Biochemist: The target is a nucleoid-associated protein from Rhodopirellula sp.

Target sequence: MFKGLGNLGNIASMVGALQQLPDKMQELNERMKSERVNASSGCGTVHVSMNGVGHVEEVKIAGDLTGENLEHAIRDATNAAGAAAKQLYAEAMGQMARDMDLNLPGIDNILTNLTGGS

Starting nanobody, numbered sequentially: QVQLVESGGGLVQAGGSLRLSCAASGSISSINVMGWYRQAPGKQRELVAAIILGSTIIYADSVKGRFTISRDNAKNTVYLQMNSLKPGDTAVYYCNLIQIGPYSADSYWGQGTQVTVSS

Computed backbone of the complex, before any changes:
């Protein structure tokens, strides 16, 4: 039976990488849970810490804002932290794909969609 | 969840043809790989053909020129047209879907459909 690694090596490599992807993404997500990003509202009053999968870890309010001004500051800081977390995740996903030698047509589109999706 | 249902297997004489179908149902990501694998008794499951990310088609060398994979996106159904069948193509054929989401990837398999090629 011909099972040499000659002309079939590239196809077997791609299929093998794809079949590992569920486990590799699980590993990536576990690592992202320990990573942290931080952002503040434009006014500097609200600070949000978030992990690499988008879970808010801490909110600190350093001031006497109340009502609508506080609500706006919380939204501002949270959105900024969320953007930073998405960027961190996208970079980690790209590194994982490179480490797996995952040279698939459309990989750039996958990375773009993942940073904008969810 | 995703479910895959294969059909189209059966008994056929060498030189004959069969068309396998795999209907996918459920919440299916646009970023996916659909394909066919086969497993003969006592052998490892092997790739037959796949459509990667909706555009790139690959075939195992043993089936190039004889098998054609295609997809009907409206029905979420992938097909394997098998021509010039040989006794060595006898196997259980499995449909596979790998879909890629923002925080996970999942692999799904059908139950398999038997293809038997007699001499």
């Amino acid at each position: 039976m011909f099972k040499g690694l000659g002309n079939l090596g590239n196809i077997a490599s791609m299929v093998g990488a794809l079949q590992q992807l569920p486990d590799k993404m699980q590993e990536l997500n576990e690592r992202m849970k320990s990573e942290r990003v931080n952002a503040s509202s434009g006014c500097g009053t609200v600070h949000v810490s978030m992990n690499g999968v988008g879970h808010v870890e801490e909110v600190k309010i350093a001031g006497d804002l109340t009502g609508e001004n506080l609500e706006h500051a919380i939204r501002d800081a949270t959105n900024a932290a969320g953007a930073a977390a998405k960027q961190l995740y996208a970079e980690a996903m790209g590194q994982m794909a490179r480490d797996m030698d995952l040279n698939l047509p459309g990989i750039d589109n996958i990375l773009t969609n993942l940073t904008g999706g969810s | 969840q995703v479910q895959l249902v294969e059909s189209g297997g059966g008994l056929v004489q060498a030189g004959g043809s069969l068309r396998l179908s795999c209907a996918a149902s459920g919440s299916i990501s646009s970023i996916n790989v659909m394909g066919w694998y086969r497993q003969a008794p006592g052998k490892q499951r092997e790739l037959v053909a796949a459509i990667i990310l909706g555009s790139t088609i690959i075939y195992a060398d043993s089936v190039k020129g004889r098998f054609t994979i295609s997809r009907d996106n409206a029905k979420n159904t992938v097909y394997l047209q098998m021509n010039s069948l040989k006794p060595g193509d006898t196997a259980v054929y499995y449909c596979n879907l790998i879909q890629i989401g923002p925080y996970s990837a999942d692999s799904y398999w059908g139950q398999g459909t038997q293809v038997t090629v007699s001499s």

Structural biologist: Every structure and change in binding here is computed, not measured.

Biochemist: What does L53F do in the nanobody's CDR2, where leucine rests against target I110?

Structural biologist: Predicted binding is about the same. F53 also reaches target I107, but nanobody P102 loses a backbone hydrogen bond to target Y89, so gains and losses may cancel. The starting design remains the current lead.

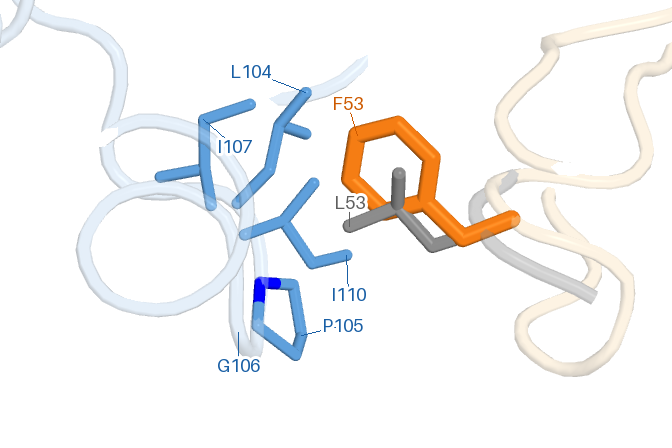
L53F beside target I107 and I110, with the old side chain gray, the new one orange and target residues blue. Each close-up shows one of several predicted models, with close polar atoms joined by dashes; the text counts only contacts that most of the models share.

Biochemist: And I58F/Y103D? In CDR2, I58 touches target I11. In CDR3, Y103 lies against target Y89, its backbone hydrogen-bonded to target N29.

Structural biologist: The pair is predicted to impair binding. The pose shifts, with F58 meeting target M14 and L18, and D103 forming a salt bridge with target K86. That apparently cannot offset losing the hydrogen bonds from nanobody Y37 and N96 to target Q19.

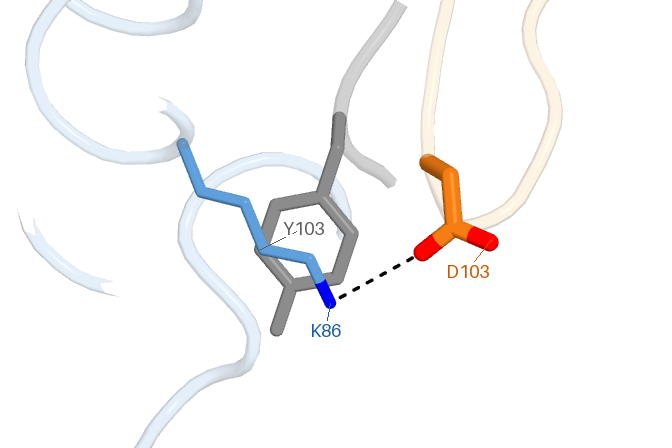
Y103D with target K86, the old binder overlaid on the new pose.

Biochemist: What about Y103F, removing just the hydroxyl from the ring against target Y89?

Structural biologist: Predicted binding holds steady. F103 keeps the contacts with target Y89 and N29, so the hydroxyl seems dispensable.

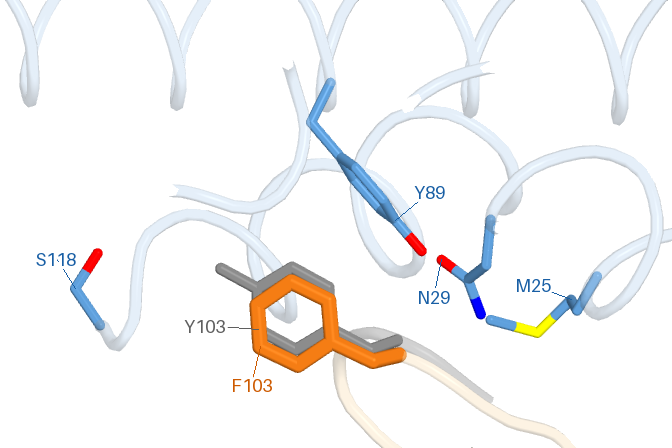
Y103F near target N29 and Y89.

Biochemist: In CDR2, T56 grazes target P105 and I58 contacts target I11. How does T56Y/I58T fare?

Structural biologist: It is predicted to improve binding and becomes the current lead. Y56 lies against the target's L104 and P105 and hydrogen-bonds to the P105 backbone, while T58 retains the I11 contact. The tyrosine's hold on that loop is a plausible cause, though both mutations came together.

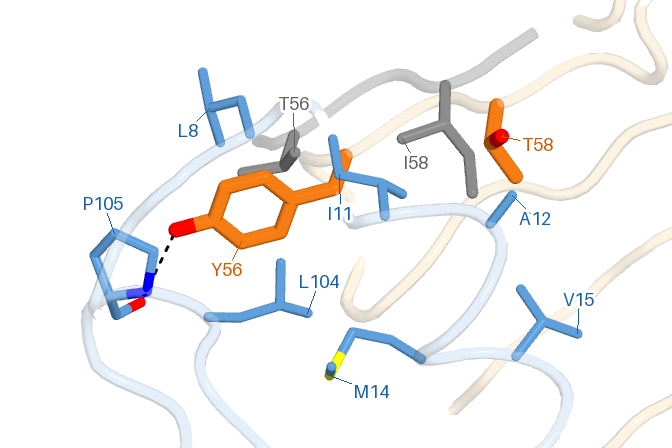
T56Y/I58T with target I11, L104 and P105.

Biochemist: Does S104A matter, at a CDR3 serine that only brushes target M25 and N29?

Structural biologist: Hardly, for predicted binding. Alanine is just as peripheral, and the current lead stays.

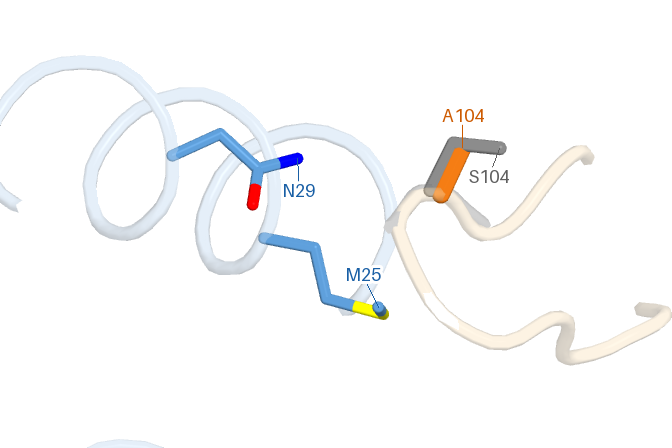
S104A beside target M25 and N29.

Biochemist: What about N96I/S107Y in CDR3? N96 hydrogen-bonds to target Q19, and S107 skims target Q19 and P22.

Structural biologist: This is predicted to impair binding severely, and no reliable pose emerges. Isoleucine's side chain cannot hydrogen-bond, and tyrosine may crowd the helix, but the effects cannot be separated.

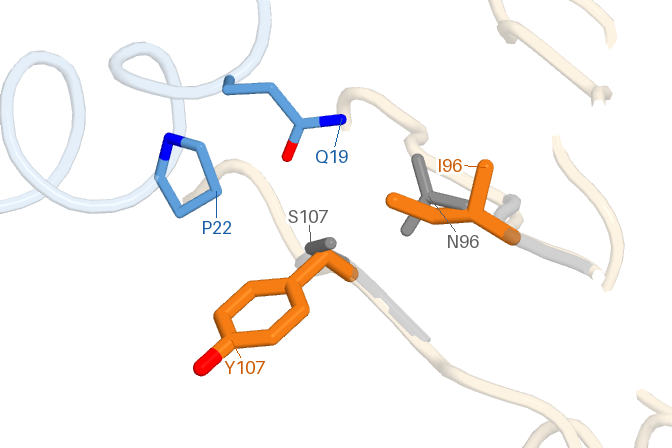
N96I/S107Y overlaid on the earlier pose, near target Q19 and P22.

Biochemist: And L53F/S104R? L53 now contacts target I107, while S104 sits at the fringe of target M25 and N29.

Structural biologist: Together they are predicted to improve binding, giving a new current lead. F53 spans target I107 and I110, a hydrophobic patch that suits an aromatic ring, while R104 remains peripheral. L53F alone was neutral earlier, so the gain may depend on the arginine or the altered CDR2.

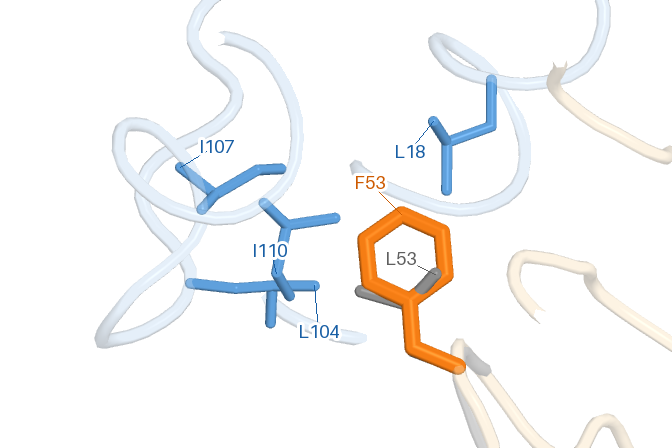
L53F near target L104, I107 and I110.

Biochemist: What happens with Y56D/T58Y? Y56 holds target L104 and P105, and T58 touches target I11.

Structural biologist: The swap is predicted to impair binding. Y58 contacts target I11 and A12, but D56 finds no lasting partner. A short, charged side chain probably cannot replace a ring on that nonpolar loop.

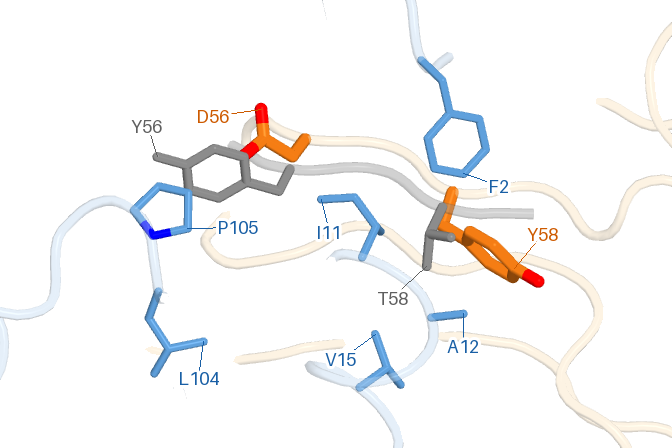
Y56D/T58Y with target I11, A12, L104 and P105.

Biochemist: In CDR3, R104 grazes target M25 and N29, and A105 nestles against target L21 and P22. What does R104F/A105Y do?

Structural biologist: It is predicted to impair binding drastically, leaving the placement uncertain. Tyrosine may be too large for alanine's spot against the helix, though F104 could contribute.

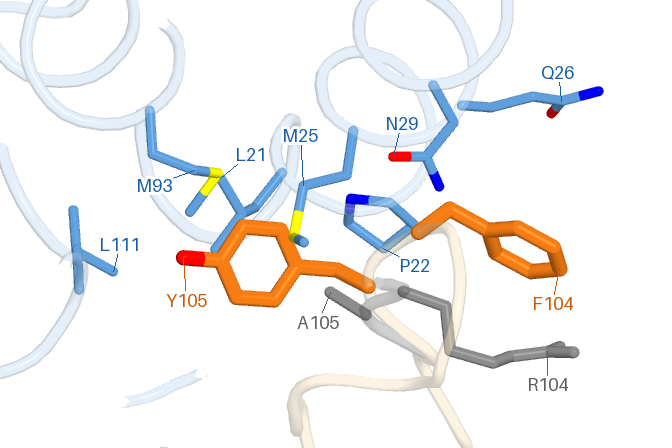
R104F/A105Y overlaid on the earlier pose, near target L21, P22 and M25.

Biochemist: And Y56T/Y103G? Y56 covers target L104 and P105, while Y103 covers target V53, Y89 and T115.

Structural biologist: Removing both rings is predicted to impair binding. T56 only brushes target I11 and P105. G103 makes backbone hydrogen bonds to target N29 and L114, which apparently do not repay the lost packing.

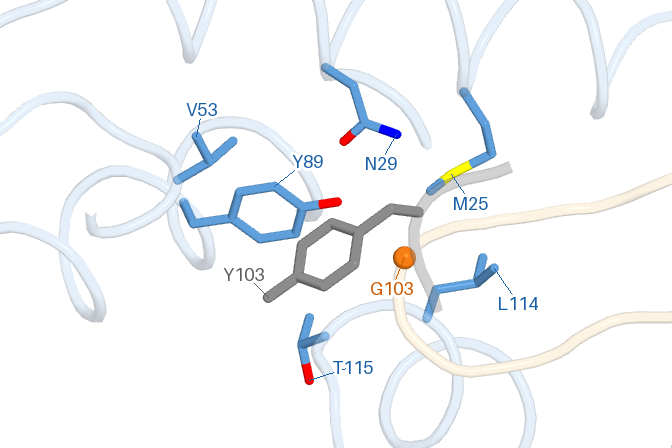
Y103G among target N29, V53, Y89, L114 and T115.

Biochemist: How about I31R/A105L? I31, in CDR1, touches target I110, and A105 meets target L21 and P22.

Structural biologist: That is predicted to impair binding, and the nanobody sits differently. R31 has no stable contact, while L105 moves to target M25 and M93, with backbone hydrogen bonds to target N29 and Y89. Leucine may not fit the original site.

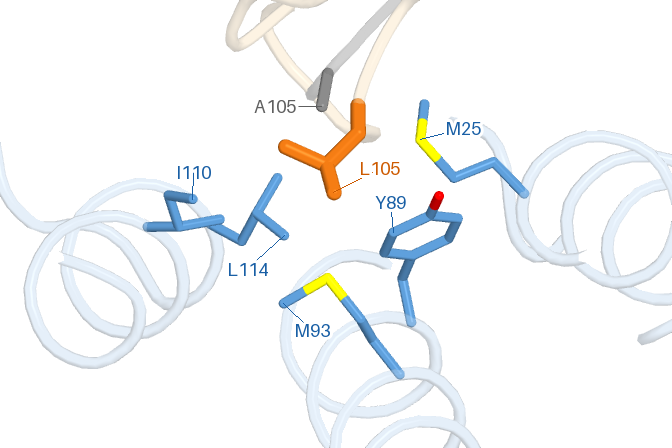
A105L near target M25, Y89 and M93, the old binder overlaid on the new pose.

Biochemist: And I31R/P102L, where I31 contacts target I110 and CDR3's P102 contacts target L114?

Structural biologist: This variant is also predicted to impair binding. R31 reaches target I110 and L114, and L102 displaces nanobody Y103 as the contact for target T115. Charge on a hydrophobic patch or the loss of proline's rigidity could be responsible.

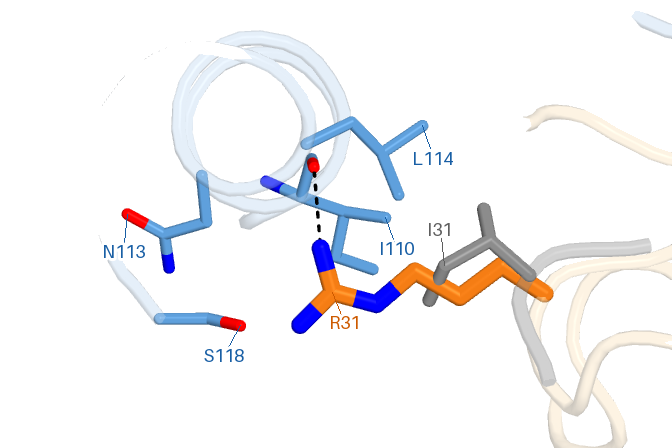
I31R beside target I110 and L114.

Biochemist: What of I31V alone, trimming the side chain on target I110?

Structural biologist: Predicted binding barely changes. Valine touches target I110 and L114, so a smaller branched hydrophobe seems adequate. The current lead keeps isoleucine.

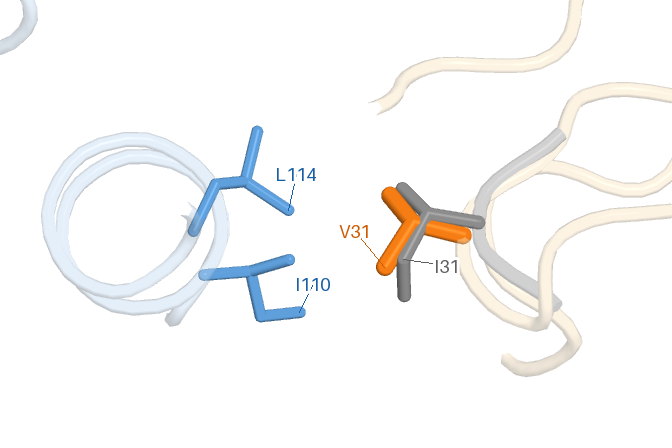
I31V beside target I110 and L114.

Biochemist: Q99, in CDR3, has no consistent contact with the target. What does Q99D do?

Structural biologist: It is predicted to improve binding and joins the current lead. D99 has no consistent partner either, so contacts do not explain the gain.

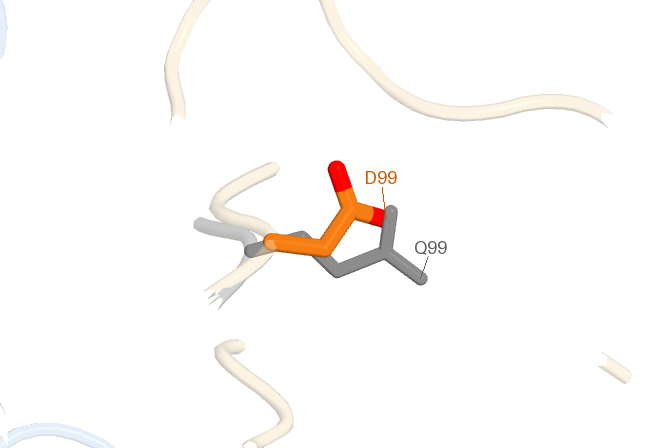
Q99D, with no target residue close enough to draw.

Biochemist: And T58V/Y103G? T58 rests on target I11 and A12, and Y103 on target V53, Y89 and T115.

Structural biologist: These are predicted to impair binding. In a shifted pose, V58 meets target M14 and L18, G103 makes only a backbone hydrogen bond to target L114, and nanobody Y37 loses its bond to target Q19. The missing ring may have helped hold the nanobody in register.

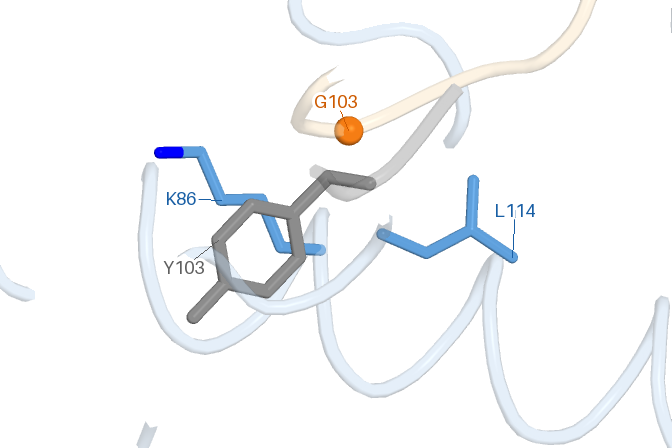
Y103G near target K86 and L114, the old binder overlaid on the new pose.

Biochemist: In CDR2, I52 contacts target V15, and F53 covers target I107, I110 and L111. What about I52R/F53I?

Structural biologist: It is predicted to impair binding sharply. The pose moves, R52 lands on target I110, I53 disengages, and nanobody Y56 loses target L104 and its hydrogen bond. Adding charge while removing a ring probably disrupts this hydrophobic cluster.

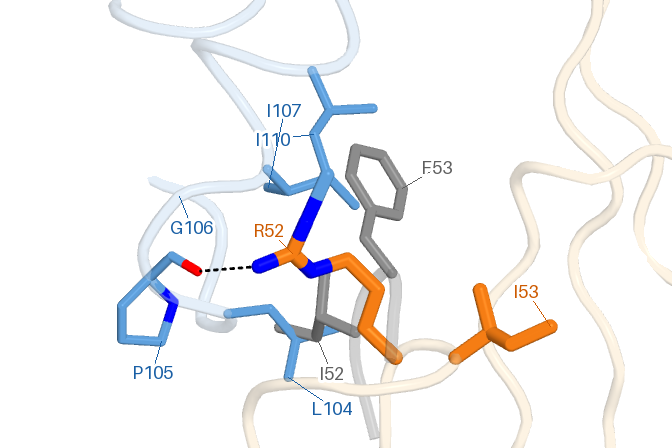
I52R/F53I near target L104, I107 and I110, the old binder overlaid on the new pose.

Biochemist: How does I98V/Y103D fare? CDR3's I98 lies on target L18 and Q19, and Y103 on target V53, Y89 and T115.

Structural biologist: The two are predicted to impair binding greatly. V98 keeps only target Q19, D103 makes just glancing contacts, and nanobody F53 and Y56 lose some packing. Both mutations remove nonpolar surface, the likely cost.

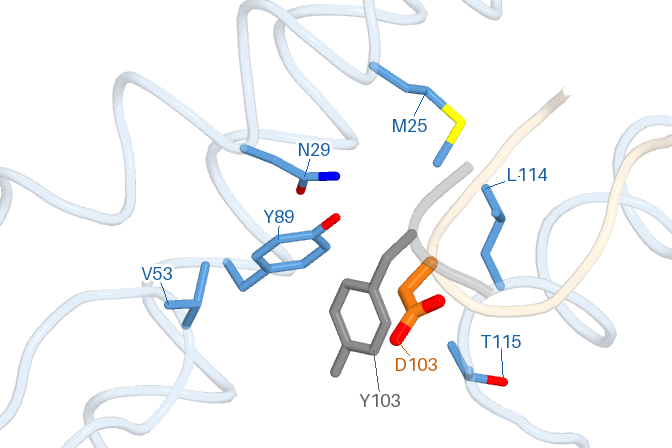
Y103D near target N29, Y89 and L114.

Biochemist: And I31F/Y103I? I31 touches target I110 and L114, while Y103 has those same three partners and its backbone bond to target N29.

Structural biologist: This too is predicted to impair binding heavily. F31 touches only target I110, and I103 keeps the backbone bond but none of the packing. Hydrophobicity alone may not suffice at 103, although F31 could share the blame.

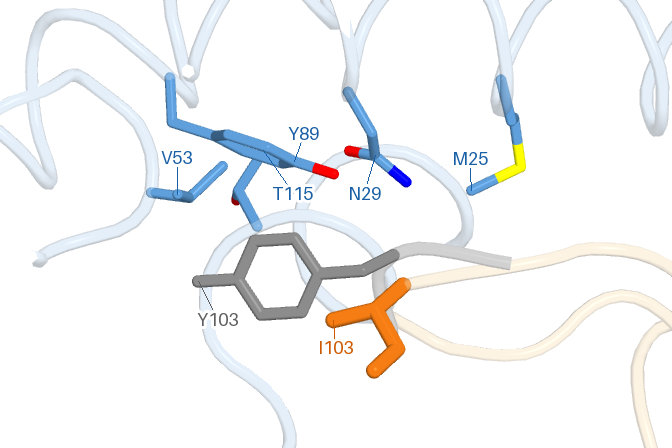
Y103I near target N29, V53, Y89 and T115.

Biochemist: What does I52V do, shortening the side chain against target V15?

Structural biologist: Predicted binding is essentially unchanged. Valine contacts target M14 instead, apparently an even trade, and the current lead stands.

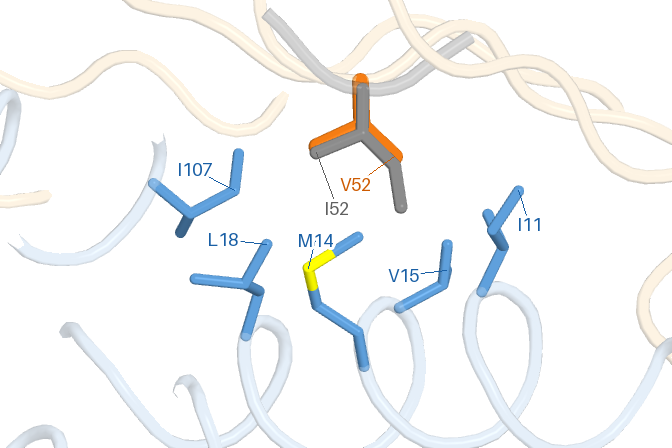
I52V near target M14 and V15.

Biochemist: Which design is best overall?

Structural biologist: The one carrying L53F/T56Y/I58T/Q99D/S104R. It has a confidently modelled interface and is predicted to bind far better than the start.

Its sequence: QVQLVESGGGLVQAGGSLRLSCAASGSISSINVMGWYRQAPGKQRELVAAIIFGSYITYADSVKGRFTISRDNAKNTVYLQMNSLKPGDTAVYYCNLIDIGPYRADSYWGQGTQVTVSS

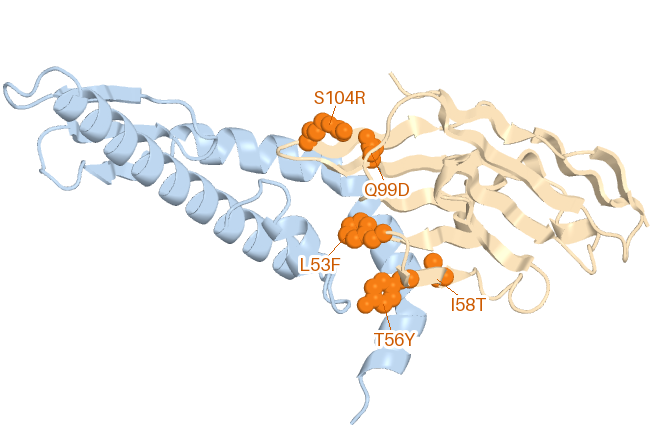
The final complex, with the target pale blue, the nanobody pale orange and mutated side chains as orange spheres.

Biochemist: So what does this target want from a binder?

Structural biologist: The predictions favor broad hydrophobic coverage with a few hydrogen bonds. Aromatic rings suit nanobody position 53, over target I107, I110 and L111; position 56, where tyrosine covers the target's L104 and P105; and position 103, where tyrosine or phenylalanine meets target Y89.

Around these, they favor isoleucine or valine at nanobody positions 31 and 52, and keeping I98, I100, P102 and the small A105 against the target's nonpolar surface. Nanobody Y37 and N96 supply hydrogen bonds to target Q19, and T58 rests on target I11 and A12. The nanobody's D99 helps predicted binding without a clear partner, while R104's contribution is unresolved.

They disfavor removing the rings, enlarging 105, replacing N96 with a hydrophobe, or putting charge at 31, 52, 56 or 103. Those warnings all come from paired mutations, so each single position's share remains an inference.